# Designing a nanobody against a DUF721 domain-containing protein

A surface that mixes charged, polar and greasy side chains poses a chemical problem: a binder must cover the nonpolar parts while replacing the water it strips from the polar ones. The site here, on a DUF721 domain-containing protein from Spirochaetia, spreads such a mixture across helices and loops.

Target sequence: MKDKKPRLCKEGEPLEGRKVLDFVLRSLDIRTDNPKAAIGFEWQKIIGNRLYPHVKIVEIKGTTLVLRADHPSWAQIALMQQKKILALITKKYPSLGIKSIQMLSS

Starting nanobody: QVKLEESGGGLVQAGGSLRLSCAASGSISSIFDVGWFRQAPGKEREFVADINMRDGTTYYADSVKGRFTIYRDNYKNTVYLQMNSLKPEDTAVYYCNALLASTGDEYWGQGTQVTVSS

This is the structural model for those sequences.
């Protein structure tokens, strides 16, 4: 996806509606090295509706996605699904190179 | 197997109140968390509130904080959602959901309609 940046910023308007935010996020990730924003945009779909209110992205450190849960029980459930979560991230964002999850709990 | 039955929905004027009930039956001792979700026509199902069945910890979506209260009745295996200061944007089908700790399996009720008129 090597379209020129002028399309992203020109007049601030309309790429096709369903792709506007995706295109902006991909452009920012490539140029700004902001992989947290890319995963953050789709975090609810990646982590699932039950975990989403309770498990937040803290940061990405190298190849490690750092998460925080608001309760130890939610941390445990997220870790039980760790392979599923990593598989989804690797499939959708292979260029980020995420290989592991570190879970922080409150 | 866990079976959930919602009740308490209905039509109410803006500013009014309703209490939803979620009665659980079956293998209920393994339930970790009970939550409420809602779905308006043409929208995705969204989280409203949940309660940890082991320690009573509650969590609310920002859109309902201060207006809705989730609580349980230990003797009836029932979780309630008290909805106050209702707004037309609260209109939706409300679904109860139970999450089992050991498997991560979830069970859904059939839903109860809440309609808030202005």
């Amino acid at each position: 996806m090597k379209d020129k940046k002028p399309r992203l910023c020109k007049e601030g308007e309309p790429l096709e509606g369903r792709k506007v935010l995706d295109f902006v996020l991909r452009s920012l990730d490539i140029r700004t090295d902001n992989p947290k924003a890319a995963i953050g945009f789709e975090w609810q779909k990646i982590i699932g509706n039950r975990l989403y209110p309770h498990v937040k992205i803290v940061e990405i450190k190298g190849t490690t996605l750092v998460l925080r849960a608001d309760h130890p029980s939610w941390a445990q459930i997220a870790l039980m699904q760790q392979k599923k979560i990593l598989a989804l991230i690797t499939k959708k964002y292979p260029s980020l190179g995420i290989k592991s999850i570190q879970m922080l709990s409150s | 197997q866990v079976k959930l039955e919602e009740s308490g929905g209905g039509l109410v004027q803006a500013g009014g109140s309703l209490r939803l009930s979620c009665a659980a039956s079956g293998s209920i001792s393994s339930i970790f968390d009970v939550g409420w979700f809602r779905q308006a026509p043409g929208k995705e199902r969204e989280f409203v509130a949940d309660i940890n069945m082991r320690d009573g910890t509650t969590y609310y979506a920002d859109s309902v904080k201060g207006r809705f209260t989730i609580y349980r009745d230990n003797y009836k295996n029932t979780v309630y959602l008290q909805m106050n200061s209702l707004k037309p944007e609260d209109t939706a089908v409300y679904y109860c959901n139970a999450l089992l700790a050991s498997t991560g399996d979830e069970y859904w009720g059939q839903g109860t309609q809440v309609t808030v008129s202005s």

Residues are numbered sequentially along each chain, not by an antibody scheme. All structures and verdicts on binding come from predictions of the interface, with no experiment behind them. Each round edits the current lead, the best design so far.

## Round 1

What happens when the starting nanobody takes p.Tyr59Gly in CDR2 and p.Leu99Gln in CDR3?

The modelled interaction gets weaker. One edit removes an aromatic ring and the other makes a greasy side chain polar, but neither design is placed reliably on the target, so contacts cannot explain the loss.

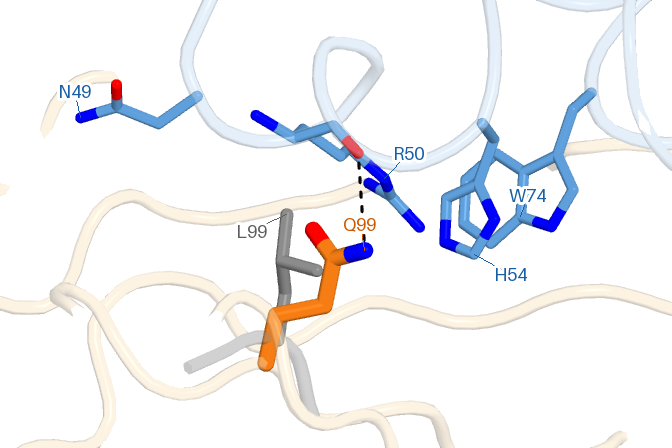
Edit p.Leu99Gln near target Arg50 and Trp74, with the old binder laid onto the new pose (old side chain gray, new one orange, target residues blue). Here and below, any dashes link polar atoms that lie close in one sampled model; some don't hold up in repeat predictions, and the text doesn't count them.

## Round 2

Does reversing a CDR1 charge with p.Asp33Arg help?

No, the variant is less likely to bind, by the model. A long cation replaces a short acid, though with no dependable pose for either, the cause stays open.

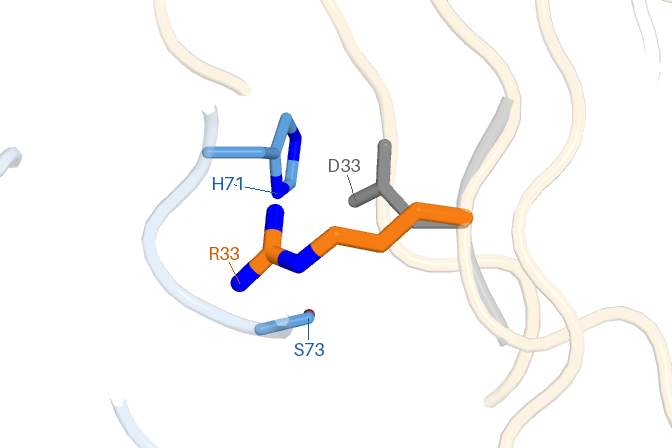
Edit p.Asp33Arg near target His71 and Ser73, with the old binder laid onto the new pose.

## Round 3

How does p.Val34Glu, next door in CDR1, fare?

It weakens the modelled interaction, and the starting design remains the current lead. A small hydrophobic residue becomes charged, but again there are no trustworthy contacts to interpret.

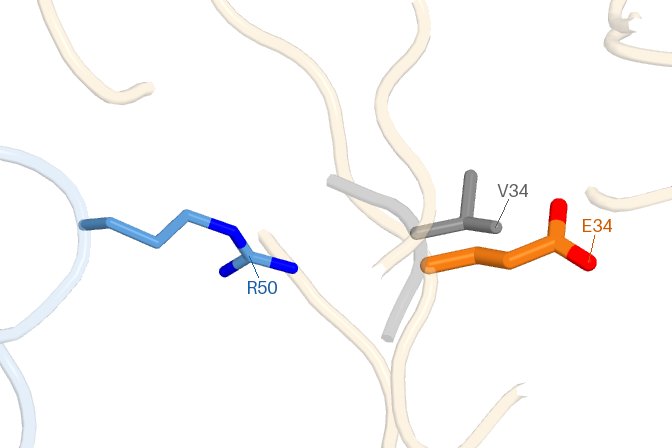
Edit p.Val34Glu beside target Arg50.

## Round 4

What does p.Asp33Ser do in CDR1?

The modelled interaction gets stronger, and this variant becomes the current lead. A credible pose now appears: binder Ser33 hydrogen-bonds to the target's loop residue Arg50 through both backbone and side chain, and rests against Trp74 on a target helix. A compact hydroxyl group probably suits the space between them.

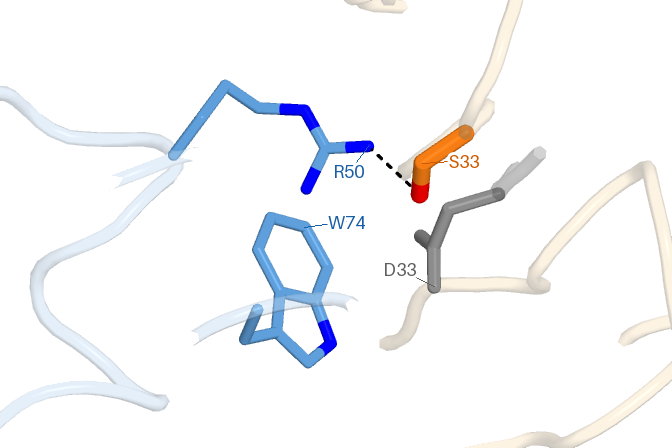
Edit p.Asp33Ser with target Arg50 and Trp74.

## Round 5

What follows from pairing p.Phe32Ala in CDR1 with p.Glu106Met in CDR3?

Binding becomes far less likely, by the model. In the current lead, Phe32 covers target Ser73, Trp74 and Ile77, while Glu106 lies against target Arg50. The variant has no reliable pose. Losing the ring, the negative charge near arginine, or both could be responsible.

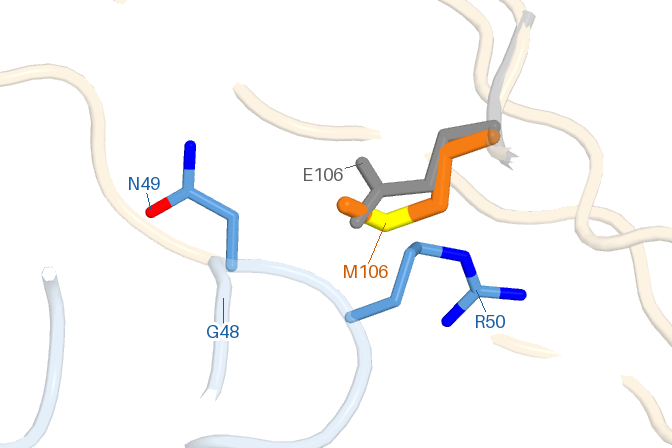
Edit p.Glu106Met near target Asn49 and Arg50, overlaid on the earlier design's pose.

## Round 6

Is p.Ser33Leu an improvement in CDR1?

No, the modelled interaction is much weaker, and the pose becomes uncertain. Leucine lacks the hydroxyl that serine offers target Arg50, and its bulk may crowd target Trp74.

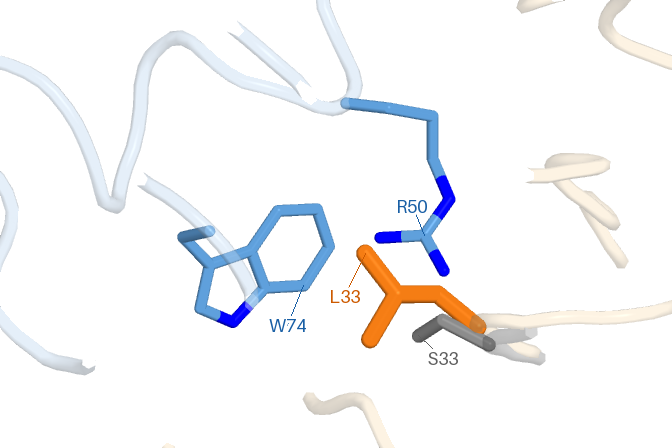
Edit p.Ser33Leu near target Arg50 and Trp74, overlaid on the earlier pose.

## Round 7

How does the interface respond to p.Asn97Tyr in CDR3?

The predicted interaction weakens sharply. Binder Asn97 touches and hydrogen-bonds to target Arg50, whereas the tyrosine variant cannot be placed with confidence. A large ring probably cannot reproduce the short amide's geometry.

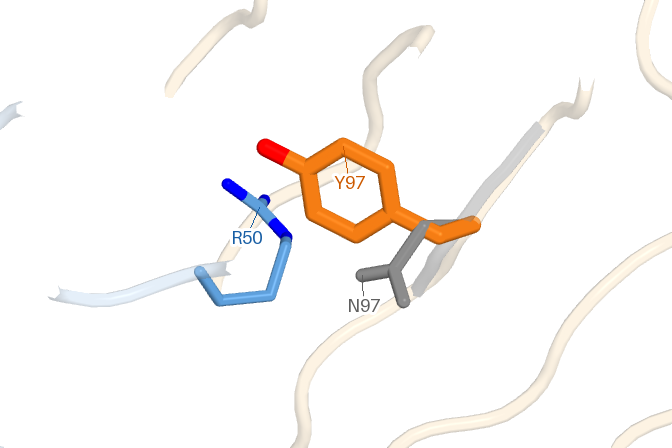
Edit p.Asn97Tyr beside target Arg50, overlaid on the earlier pose.

## Round 8

What comes of p.Leu99Trp, also in CDR3?

By the model, this design is less likely to bind. Binder Leu99 fits against target Arg50 and Trp74, and with tryptophan no convincing pose remains. The indole may be too large for that space.

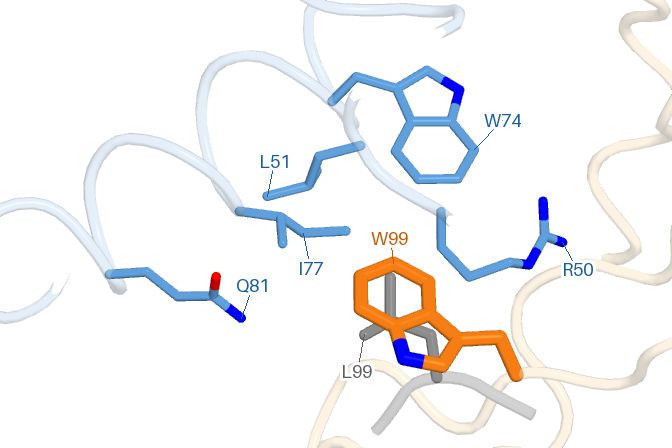
Edit p.Leu99Trp with target Arg50, Trp74 and Ile77.

## Round 9

Do p.Gly35Gln in CDR1 and p.Asn97Trp in CDR3 help together?

No, they leave the modelled interaction far weaker, with no settled pose. Binder Gly35 only grazes target Arg50, while Asn97 hydrogen-bonds to it. Both edits add bulk near that arginine, so crowding is plausible, though neither can be blamed alone.

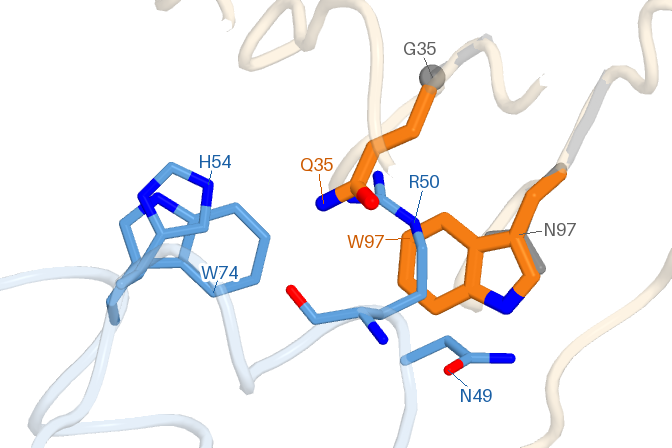
Edits p.Asn97Trp and p.Gly35Gln near target Arg50, His54 and Trp74, overlaid on the earlier pose.

## Round 10

What about p.Gly35Asp in CDR1 with p.Gly104Leu in CDR3?

The pair is much less likely to bind, by the model, and its placement is unreliable. Binder Gly104 has no lasting target contact to lose. An acid at 35 might seem to suit target Arg50, but either new side chain could cost room or backbone freedom that glycine provides.

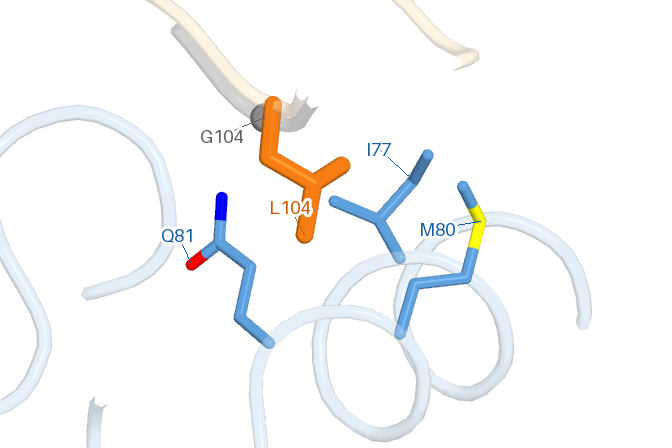
Edit p.Gly104Leu near target Ile77, Met80 and Gln81, overlaid on the earlier pose.

## Round 11

What is the effect of p.Asp50Asn in CDR2?

The modelled interaction gets far weaker. Binder Asp50 forms a salt bridge with target Arg50 and a hydrogen bond to target His54; the asparagine variant has no dependable pose. Since the two side chains are nearly the same size, the lost charge is the likely cause.

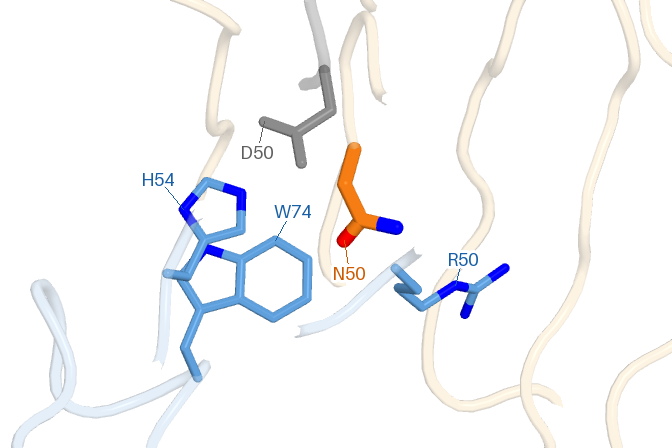
Edit p.Asp50Asn with target Arg50, His54 and Trp74.

## Round 12

How do p.Ser33Arg in CDR1 and p.Thr103Asp in CDR3 perform?

Predicted binding becomes far less likely, so the round 4 design stays the current lead. Binder Thr103 makes no steady contact, whereas Ser33 engages target Arg50 and Trp74. Arginine at 33 would bring bulk and like charge, but the uncertain pose and second edit keep that explanation tentative.

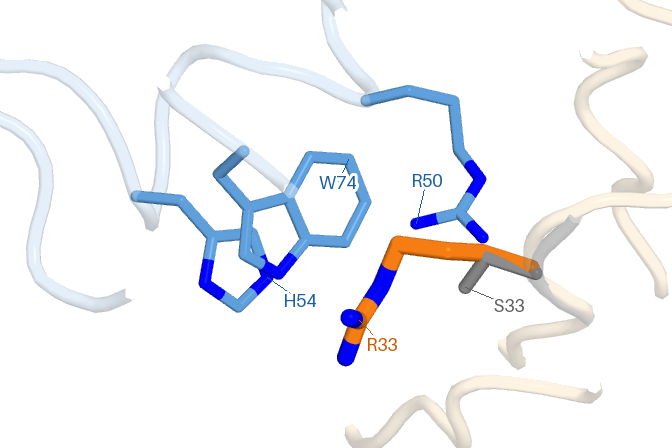
Edit p.Ser33Arg near target Arg50, His54 and Trp74, overlaid on the earlier pose.

## Round 13

What results from p.Val34Ile in CDR1 plus p.Gly104Ala in CDR3?

The modelled interaction strengthens, and both edits join the current lead. Binder Ile34, like valine before it, only brushes target Arg50. Ala104 now meets the target's helical Gln81, where glycine had no stable contact. That methyl group may explain the gain, although the edits are not tested separately.

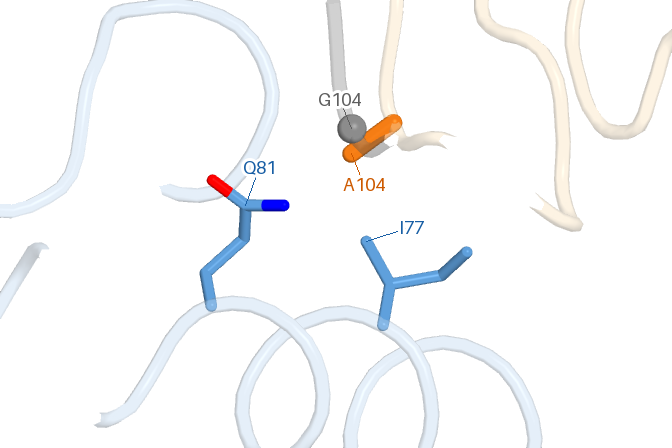
Edit p.Gly104Ala with target Ile77 and Gln81.

## Round 14

Does p.Ser33Ala in CDR1 move the prediction?

Yes, the modelled interaction gets weaker, so serine stays. Alanine keeps the contact with target Trp74 but loses the hydrogen bonding to target Arg50, even from the backbone. Small size alone appears insufficient.

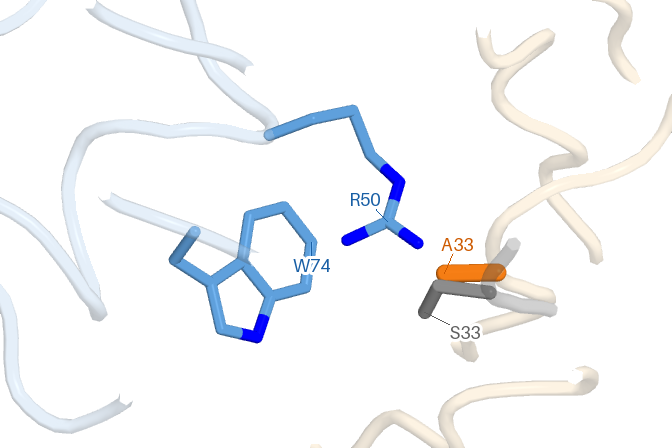
Edit p.Ser33Ala with target Arg50 and Trp74.

## Round 15

Where does p.Tyr59Lys in CDR2 take the design?

It is far more likely to bind, by the model, and becomes the current lead. Tyrosine simply lies against the target's loop residues Pro53 and His54. Lysine still contacts His54, and adds a hydrogen bond to the Pro53 backbone and a salt bridge with target Asp70. Its flexible chain seems to preserve packing while delivering a positive charge to these partners.

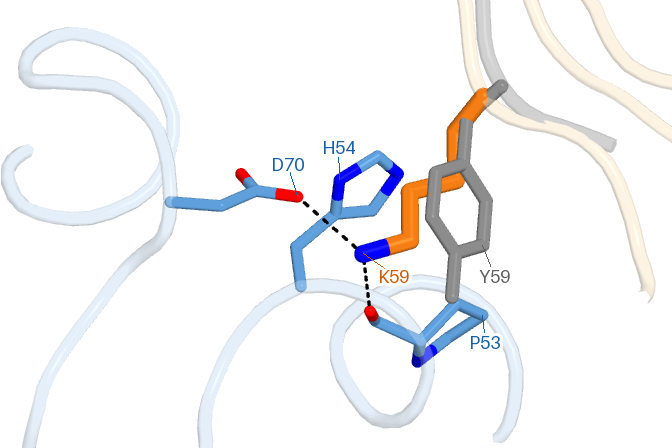
Edit p.Tyr59Lys with target Pro53, His54 and Asp70.

## Round 16

What do p.Phe32Leu in CDR1 and p.Asn52Leu in CDR2 do together?

The modelled interaction gets stronger, and both are carried forward. Binder Leu32 keeps target Ile77 but gives up phenylalanine's contacts with Ser73 and Trp74. Binder Leu52 nestles against target His71, Ser73 and Trp74, where asparagine hardly reached the first two. Together the leucines may cover this patch better, though neither earns the credit alone.

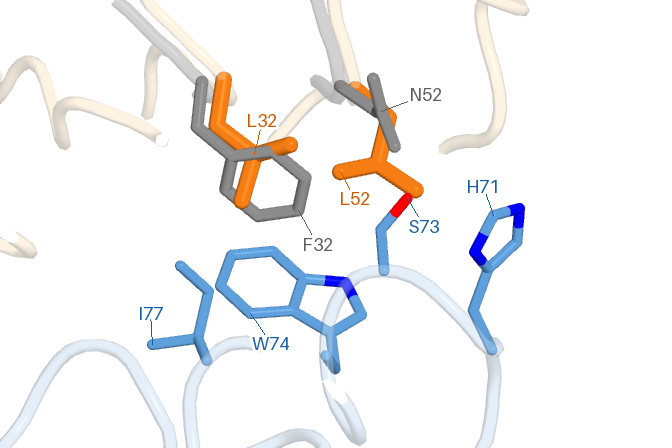
Edits p.Phe32Leu and p.Asn52Leu with target His71, Ser73, Trp74 and Ile77.

## Round 17

How does p.Ser33Glu in CDR1 compare with the current lead?

Its modelled interaction is much weaker, and the edit is dropped. Glutamate still touches target Trp74, but loses serine's hydrogen bonds to target Arg50 and forms no salt bridge in return. Opposite charge apparently cannot compensate for poor fit.

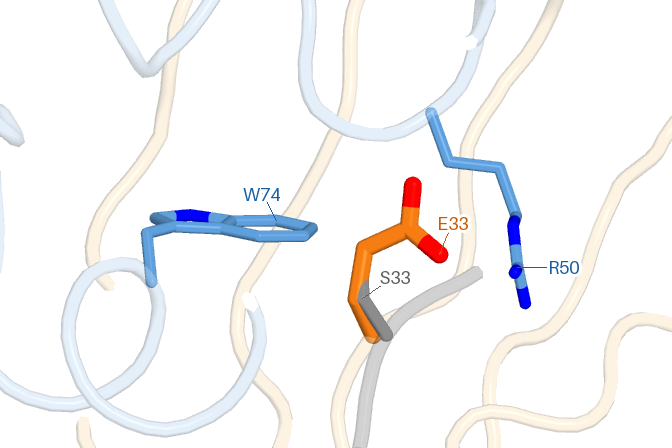
Edit p.Ser33Glu with target Arg50 and Trp74.

## What this target wants

The best design is the round 16 lead, carrying p.Phe32Leu, p.Asp33Ser, p.Val34Ile, p.Asn52Leu, p.Tyr59Lys and p.Gly104Ala. It has a confidently predicted interface and is far more likely to bind than the start, by the model.

Its sequence: QVKLEESGGGLVQAGGSLRLSCAASGSISSILSIGWFRQAPGKEREFVADILMRDGTTKYADSVKGRFTIYRDNYKNTVYLQMNSLKPEDTAVYYCNALLASTADEYWGQGTQVTVSS

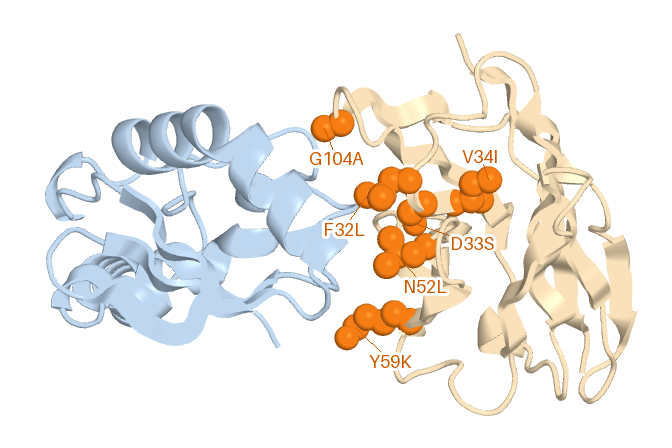
The final complex, with the target pale blue, the binder pale orange and side chains that differ from the start as orange spheres.

The predictions favor a binder that surrounds target Arg50 with an acid at 50, a small hydroxyl at 33 and a short amide at 97. Binder Leu99, Glu106 and framework Phe37 also lie against this arginine.

They also favor medium-sized hydrophobic side chains at binder positions 32, 52 and 99, over the patch around target Trp74 and Ile77, and possibly alanine at 104 against target Gln81. Along the target's loops, lysine at binder position 59 suits Asp70 and the Pro53 backbone. Nearby, binder Phe47 contacts target Pro53, while binder Asp55 and Thr57 meet target His71.

By the model, the changes to avoid are neutralizing binder Asp50, replacing Ser33 with a larger or nonpolar residue, and putting bulky aromatic rings at 97 or 99.